The target is a helix-turn-helix protein from Negativicutes, or possibly one domain of it: MEPNYLEIGKRLQEARKSANMSQQDLANLMNVSSSYVKNTERGGKPSISYLFTVANNCSVSFDWLLTGTHTSLDLKQIPNSNEETEDLLDNLRNILNTADPDIRIWAKVQLQKMFGEYLPAKK

The starting design is a 74-residue minibinder: SPERDKSIKEKAITILDLLNDPDNQPLVQEFRSVIPILNVLLAKANPENAKLVRKTIRKAKKRLKEQIKKEAAQ

The binder's first helix lies across the target's N-terminus (M1 to Y5) and reaches F62, D63, L66 and T67. The loop that follows meets the target's K45, S47 and I48, and the second helix covers S49, F52 and F62. All structures and outcomes here come from computation, not from experiment. Each step edits the baseline, the best design so far.

## Step 1: positions 17, 30 and 34

Would D17→S, E30→Q and V34→P together compromise the binder's hold on the target?

Prediction: Yes, severely, and no reliable pose emerges. In the baseline, D17 hydrogen-bonds to the target's Y5 and forms a salt bridge with its K45, while E30 bonds to target S49 and V34 rests on target F52. Serine cannot form that salt bridge, and proline tends to disrupt helices, but the blame cannot be assigned to one edit.

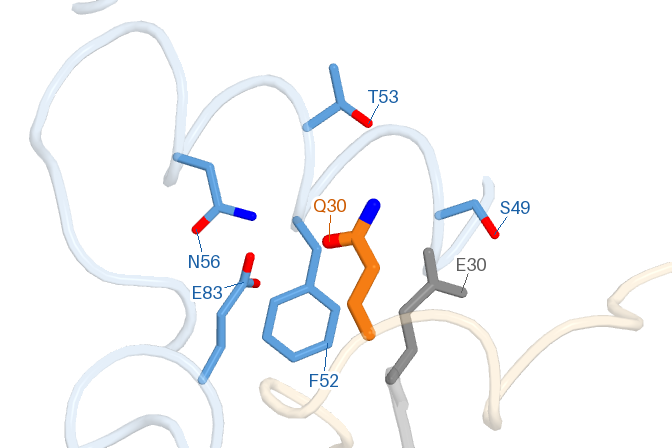
E30→Q overlaid on the baseline pose near target S49 and F52, with the old side chain gray, the new one orange and target residues blue. Here and below, any dashes link polar atoms that lie close in one sampled model; the text counts only contacts that most of the models share.

## Step 2: positions 18 and 34

Is the L18→K, V34→M variant a stronger binder?

Prediction: No, it is far weaker, with no dependable pose. L18, in the first helix, sits against the target's Y5, K45 and I48. Lysine would bring a positive charge to this largely nonpolar spot beside another lysine, though the longer methionine could also fit poorly against target F52.

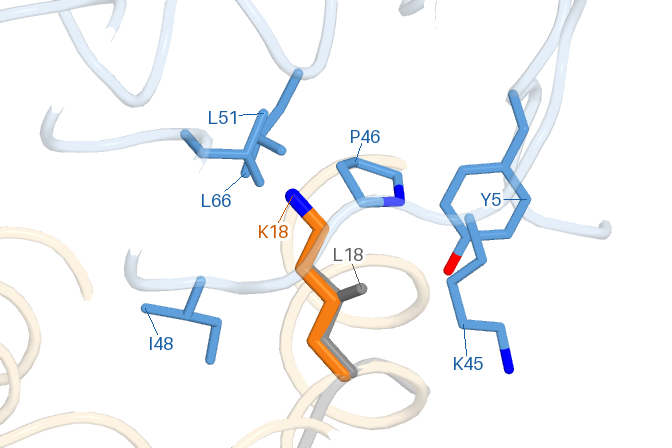
L18→K overlaid on the baseline pose near target Y5, K45 and I48.

## Step 3: positions 25 and 41

Please excuse the basic question, but what do Q25→L and L41→I do to affinity?

Prediction: They reduce it. Loop position 25 only grazes the target's S49 before and after, and position 41, in the second helix, has no lasting contact either way. The contacts do not explain the loss.

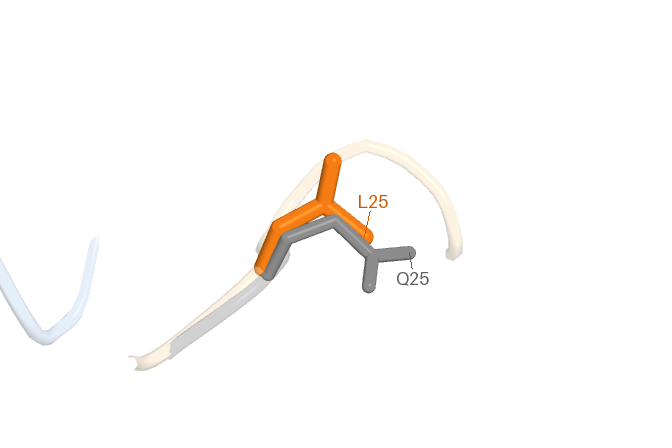
Q25→L with the old binder overlaid on the new pose, and no target residue close enough to draw.

## Step 4: positions 10 and 34

Would E10→K with V34→A likely loosen the hold?

Prediction: Yes, greatly, leaving the binder's placement uncertain. E10, in the first helix, lies against the target's M1 and T67, and lysine reverses its charge. Alanine offers less surface than V34 to target F52. Either change could be responsible.

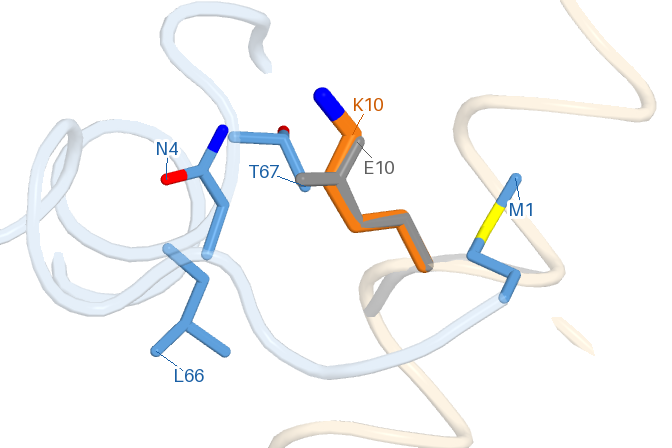
E10→K overlaid on the baseline pose near target M1 and T67.

## Step 5: position 9

Is the K9→R variant a stronger binder?

Prediction: No, it binds about as well. K9, in the first helix, leans on the target's M1, whereas arginine only brushes it. The positive charge is retained, and the lighter contact seems to matter little. The baseline keeps K9.

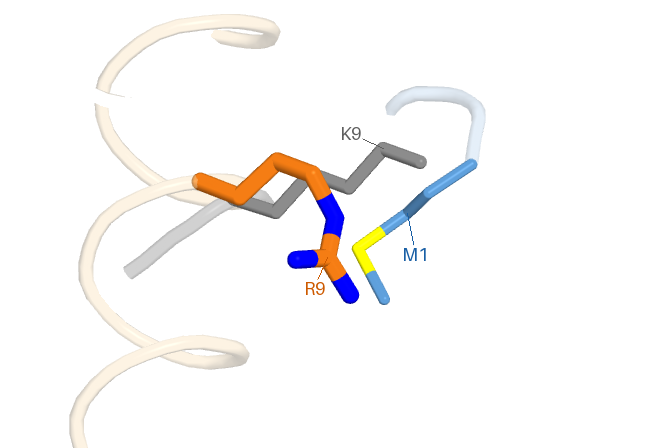
K9→R beside target M1.

## Step 6: positions 32 and 41

What do R32→K and L41→N do to affinity?

Prediction: They reduce it sharply, and the complex cannot be modelled with confidence. Neither second-helix residue consistently touches the target in the baseline, so lost contacts offer no explanation. Replacing leucine with polar asparagine might unsettle the binder's own fold.

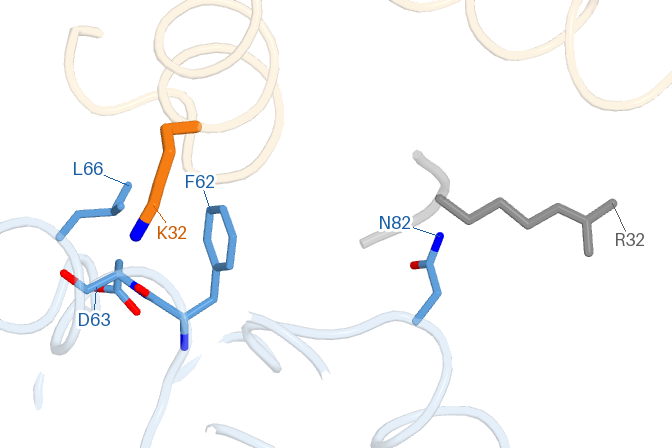
R32→K overlaid on the baseline pose, with target F62, D63 and L66.

## Step 7: position 11

Would K11→R likely compromise the hold?

Prediction: Yes, it likely would. K11, in the first helix, lies against the target's D63 and T67, forms a salt bridge with D63, and hydrogen-bonds to T69 and T71. Arginine keeps all of this except the bond to T69. Its broad, flat tip may suit this polar cluster less well than lysine's compact one.

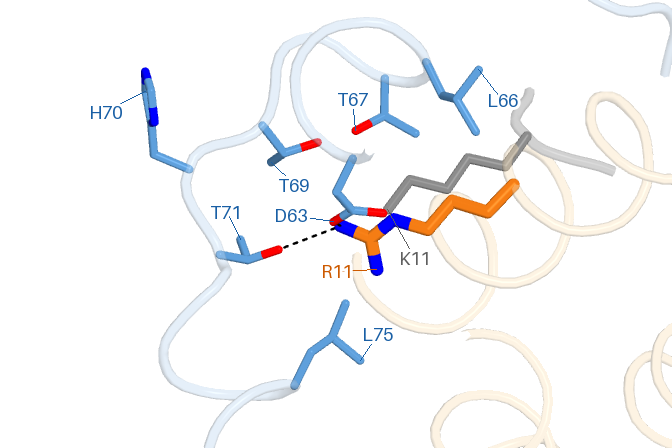
K11→R among target D63, T67, T69 and T71.

## Step 8: positions 19 and 41

Does the L19→A, L41→F variant bind more strongly?

Prediction: No, it is much weaker and has no trustworthy pose. L19, at the end of the first helix, covers the target's I48, which alanine would struggle to reach. Phenylalanine adds bulk where L41 makes no regular target contact. The two effects cannot be separated.

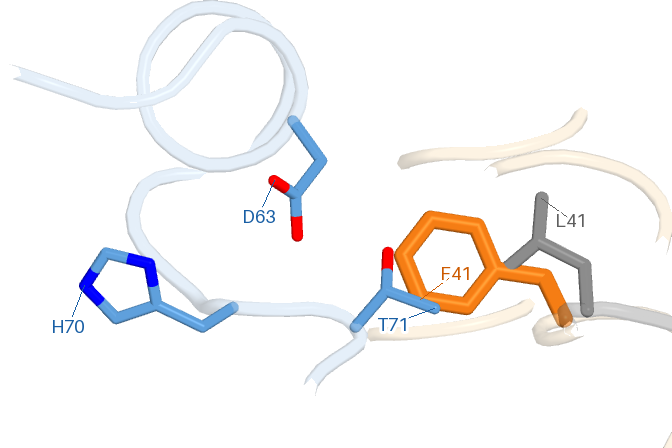
L41→F overlaid on the baseline pose near target D63, H70 and T71.

## Step 9: position 10

What does E10→K alone do to affinity?

Prediction: It lowers it greatly. Lysine lies against the target's M1 and T67 just as glutamate does, so the contacts do not account for the drop. A positive charge may be unwelcome near the target's amino terminus. This edit could be enough to explain step 4, which leaves the effect of V34→A unknown.

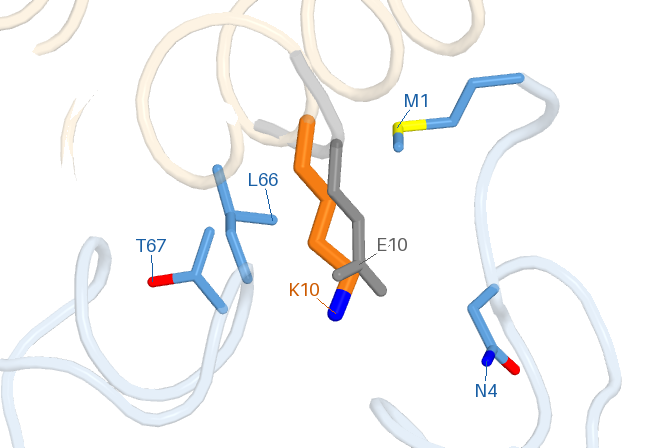
E10→K beside target M1 and T67.

## Step 10: position 9

Would K9→E likely compromise the hold?

Prediction: Unlikely; the hold would probably tighten. Both side chains rest on the target's M1, so charge is the likelier cause. Glutamate may complement the positive amino terminus in a way that neither lysine nor arginine can. K9→E enters the baseline.

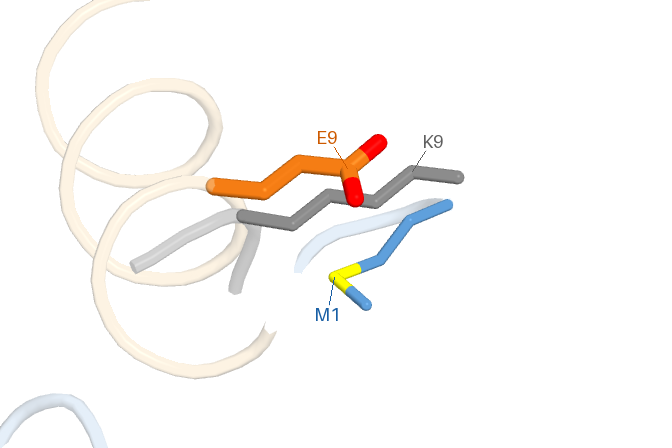
K9→E beside target M1.

## Step 11: position 17

Is the D17→E variant a stronger binder?

Prediction: No, it is a far weaker one. D17, in the first helix, touches the target's P3, hydrogen-bonds to Y5 and pairs with K45. Glutamate still meets P3 and Y5, but the salt bridge disappears and the binder shifts. The charge is unchanged, so the extra carbon probably puts the carboxylate in the wrong place to serve both Y5 and K45.

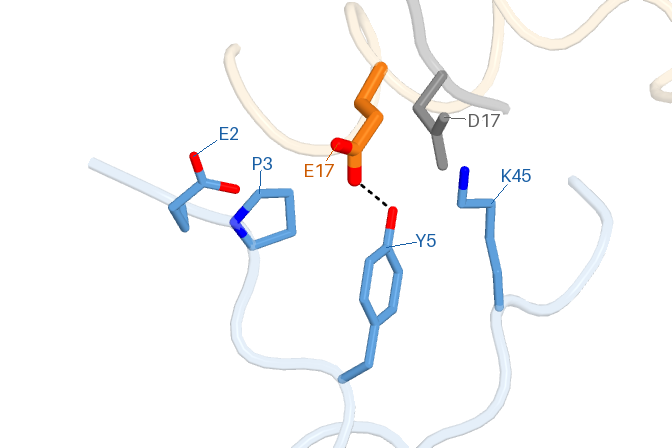
D17→E near target P3, Y5 and K45, with the old binder overlaid on the new pose.

## Step 12: positions 10, 13 and 36

How do E10→Q, I13→V and P36→S together affect affinity?

Prediction: They raise it. Q10 stays against the target's M1 and T67 and adds a hydrogen bond to the backbone of E2, something its amide can donate and a carboxylate cannot. V13 touches target E2 as well as P3, while binder K6 loses contact with M1. Position 36 stays clear of the target, though removing proline may steady the second helix. No single edit can take the credit, and all three enter the baseline.

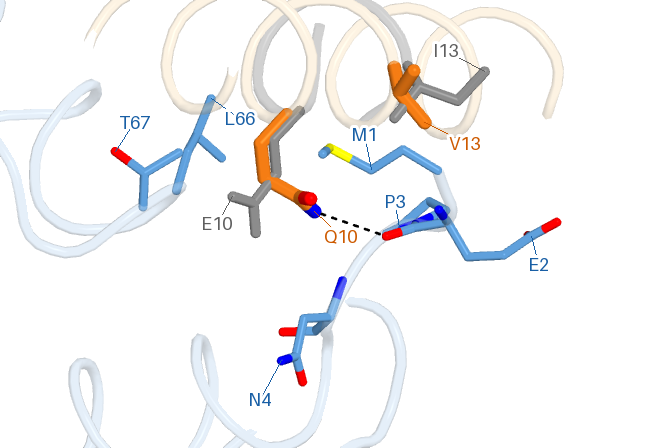
E10→Q and I13→V near target M1, E2, P3 and T67.

## Step 13: positions 21, 24 and 30

Would D21→Q, N24→S and E30→S likely weaken the hold?

Prediction: Yes, considerably. In the loop, N24 lies against the target's S47 and I48 and bonds to the backbone of I48, all of which serine gives up. Q21 sits closer to target K45, and S30 keeps the bond to S49, but the binder shifts. Despite new contacts from binder Q25 and V34, the first helix loses contacts with target D63, T67 and T69. Losing N24 as an anchor is a plausible cause, though it is not tested alone.

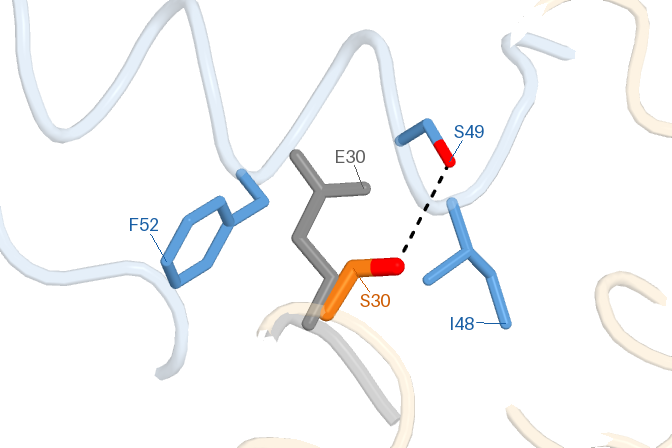
E30→S near target I48, S49 and F52, with the old binder overlaid on the new pose.

## Step 14: position 44

Is the K44→R variant a stronger binder?

Prediction: No, it binds about equally well. K44, in the second helix, hydrogen-bonds to the backbone of the target's S72. Arginine lies against T71 instead, and binder K6 regains target M1. The exchange appears to be even, and the baseline is unchanged.

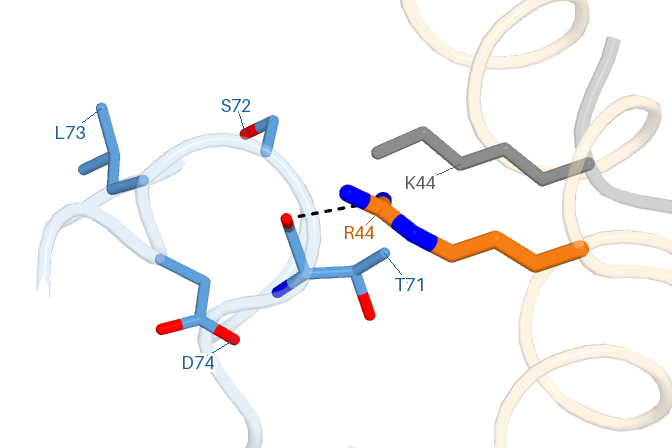
K44→R beside target T71 and S72.

## Step 15: positions 25 and 44

What do Q25→E and K44→L do to affinity?

Prediction: They leave it about the same. E25 skims the target's S49 as glutamine does. L44 gives up the bond to target S72 and scarcely reaches T71, while binder K11 gains contacts with T69 and T71. The S72 bond again looks dispensable, but neither edit is kept.

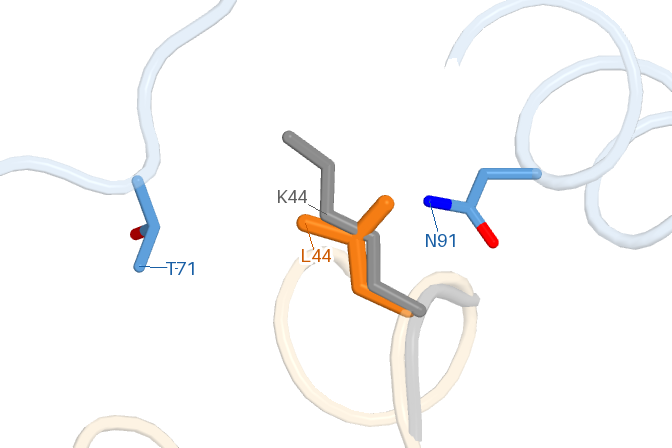
K44→L near target T71, with the old binder overlaid on the new pose.

## Step 16: position 13

Would V13→A likely compromise the hold?

Prediction: Yes, probably. V13, in the first helix, fits against the target's E2 and P3, whereas alanine makes only glancing contact with M1 and P3. A lone methyl group seems too small to cover the proline ring as valine or isoleucine does.

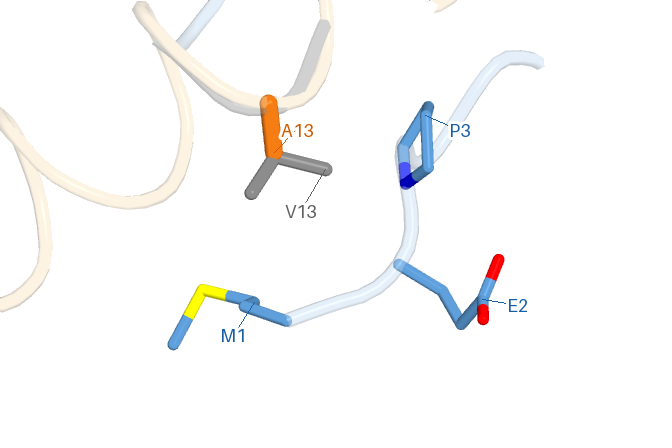
V13→A near target M1, E2 and P3.

## Step 17: positions 37 and 44

Is the I37→T, K44→A variant a stronger binder?

Prediction: Yes, it is stronger. In the second helix, I37 touches the target's F52 and F62, while threonine keeps only F62. A44 drops the bond to target S72. Elsewhere, binder S7 gains a hydrogen bond to target T67, T14 reaches L66 and V34 reaches I48. Smaller side chains may let the helices settle more closely, but neither edit is isolated. Both are kept.

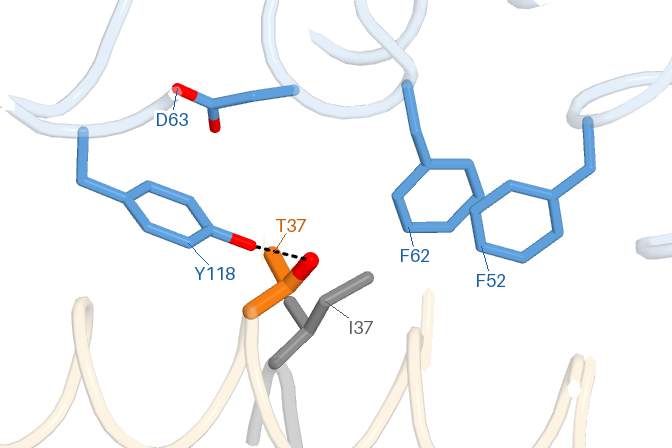
I37→T near target F52 and F62.

## What the target asks of a binder

The best design carries K9→E, E10→Q, I13→V, P36→S, I37→T and K44→A, and is predicted to bind far better than the starting design, in a confidently modelled complex.

Its sequence is: SPERDKSIEQKAVTILDLLNDPDNQPLVQEFRSVISTLNVLLAAANPENAKLVRKTIRKAKKRLKEQIKKEAAQ

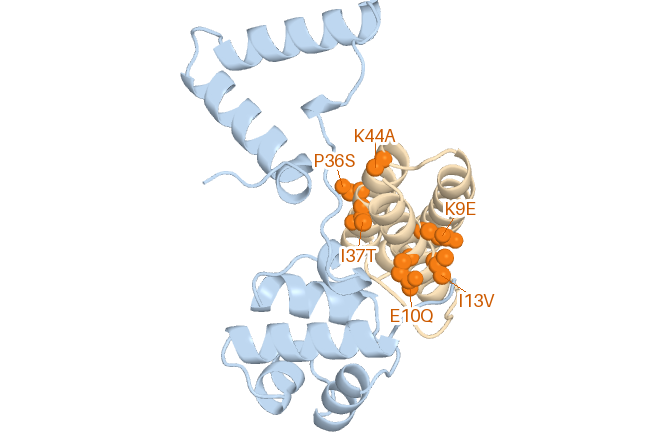
The whole final complex, with the target pale blue, the binder pale orange and side chains that differ from the start as orange spheres.

Near the target's N-terminus, the predictions favor glutamate at binder position 9 and disfavor lysine at 10. Glutamine at 10 suits the backbone of target E2, and position 13 does better with valine than alanine against target P3.

The polar anchors appear sensitive to shape as well as charge. The predictions favor lysine over arginine at 11, facing target D63, T69 and T71, and aspartate over glutamate at 17, between target Y5 and K45. Binder N24 and E30, which bond to target I48 and S49, also look worth keeping, though each is edited only in combination.

The modelled nonpolar interface runs through binder I15, L18, L19 and V34, over target Y5, I48, F52, F62 and L66. Every variant that changes L18, L19, V34 or L41 is predicted to bind more weakly, always with other edits present, so these are best left alone. Position 44 tolerates varied side chains, and the predictions favor alanine there paired with threonine at 37.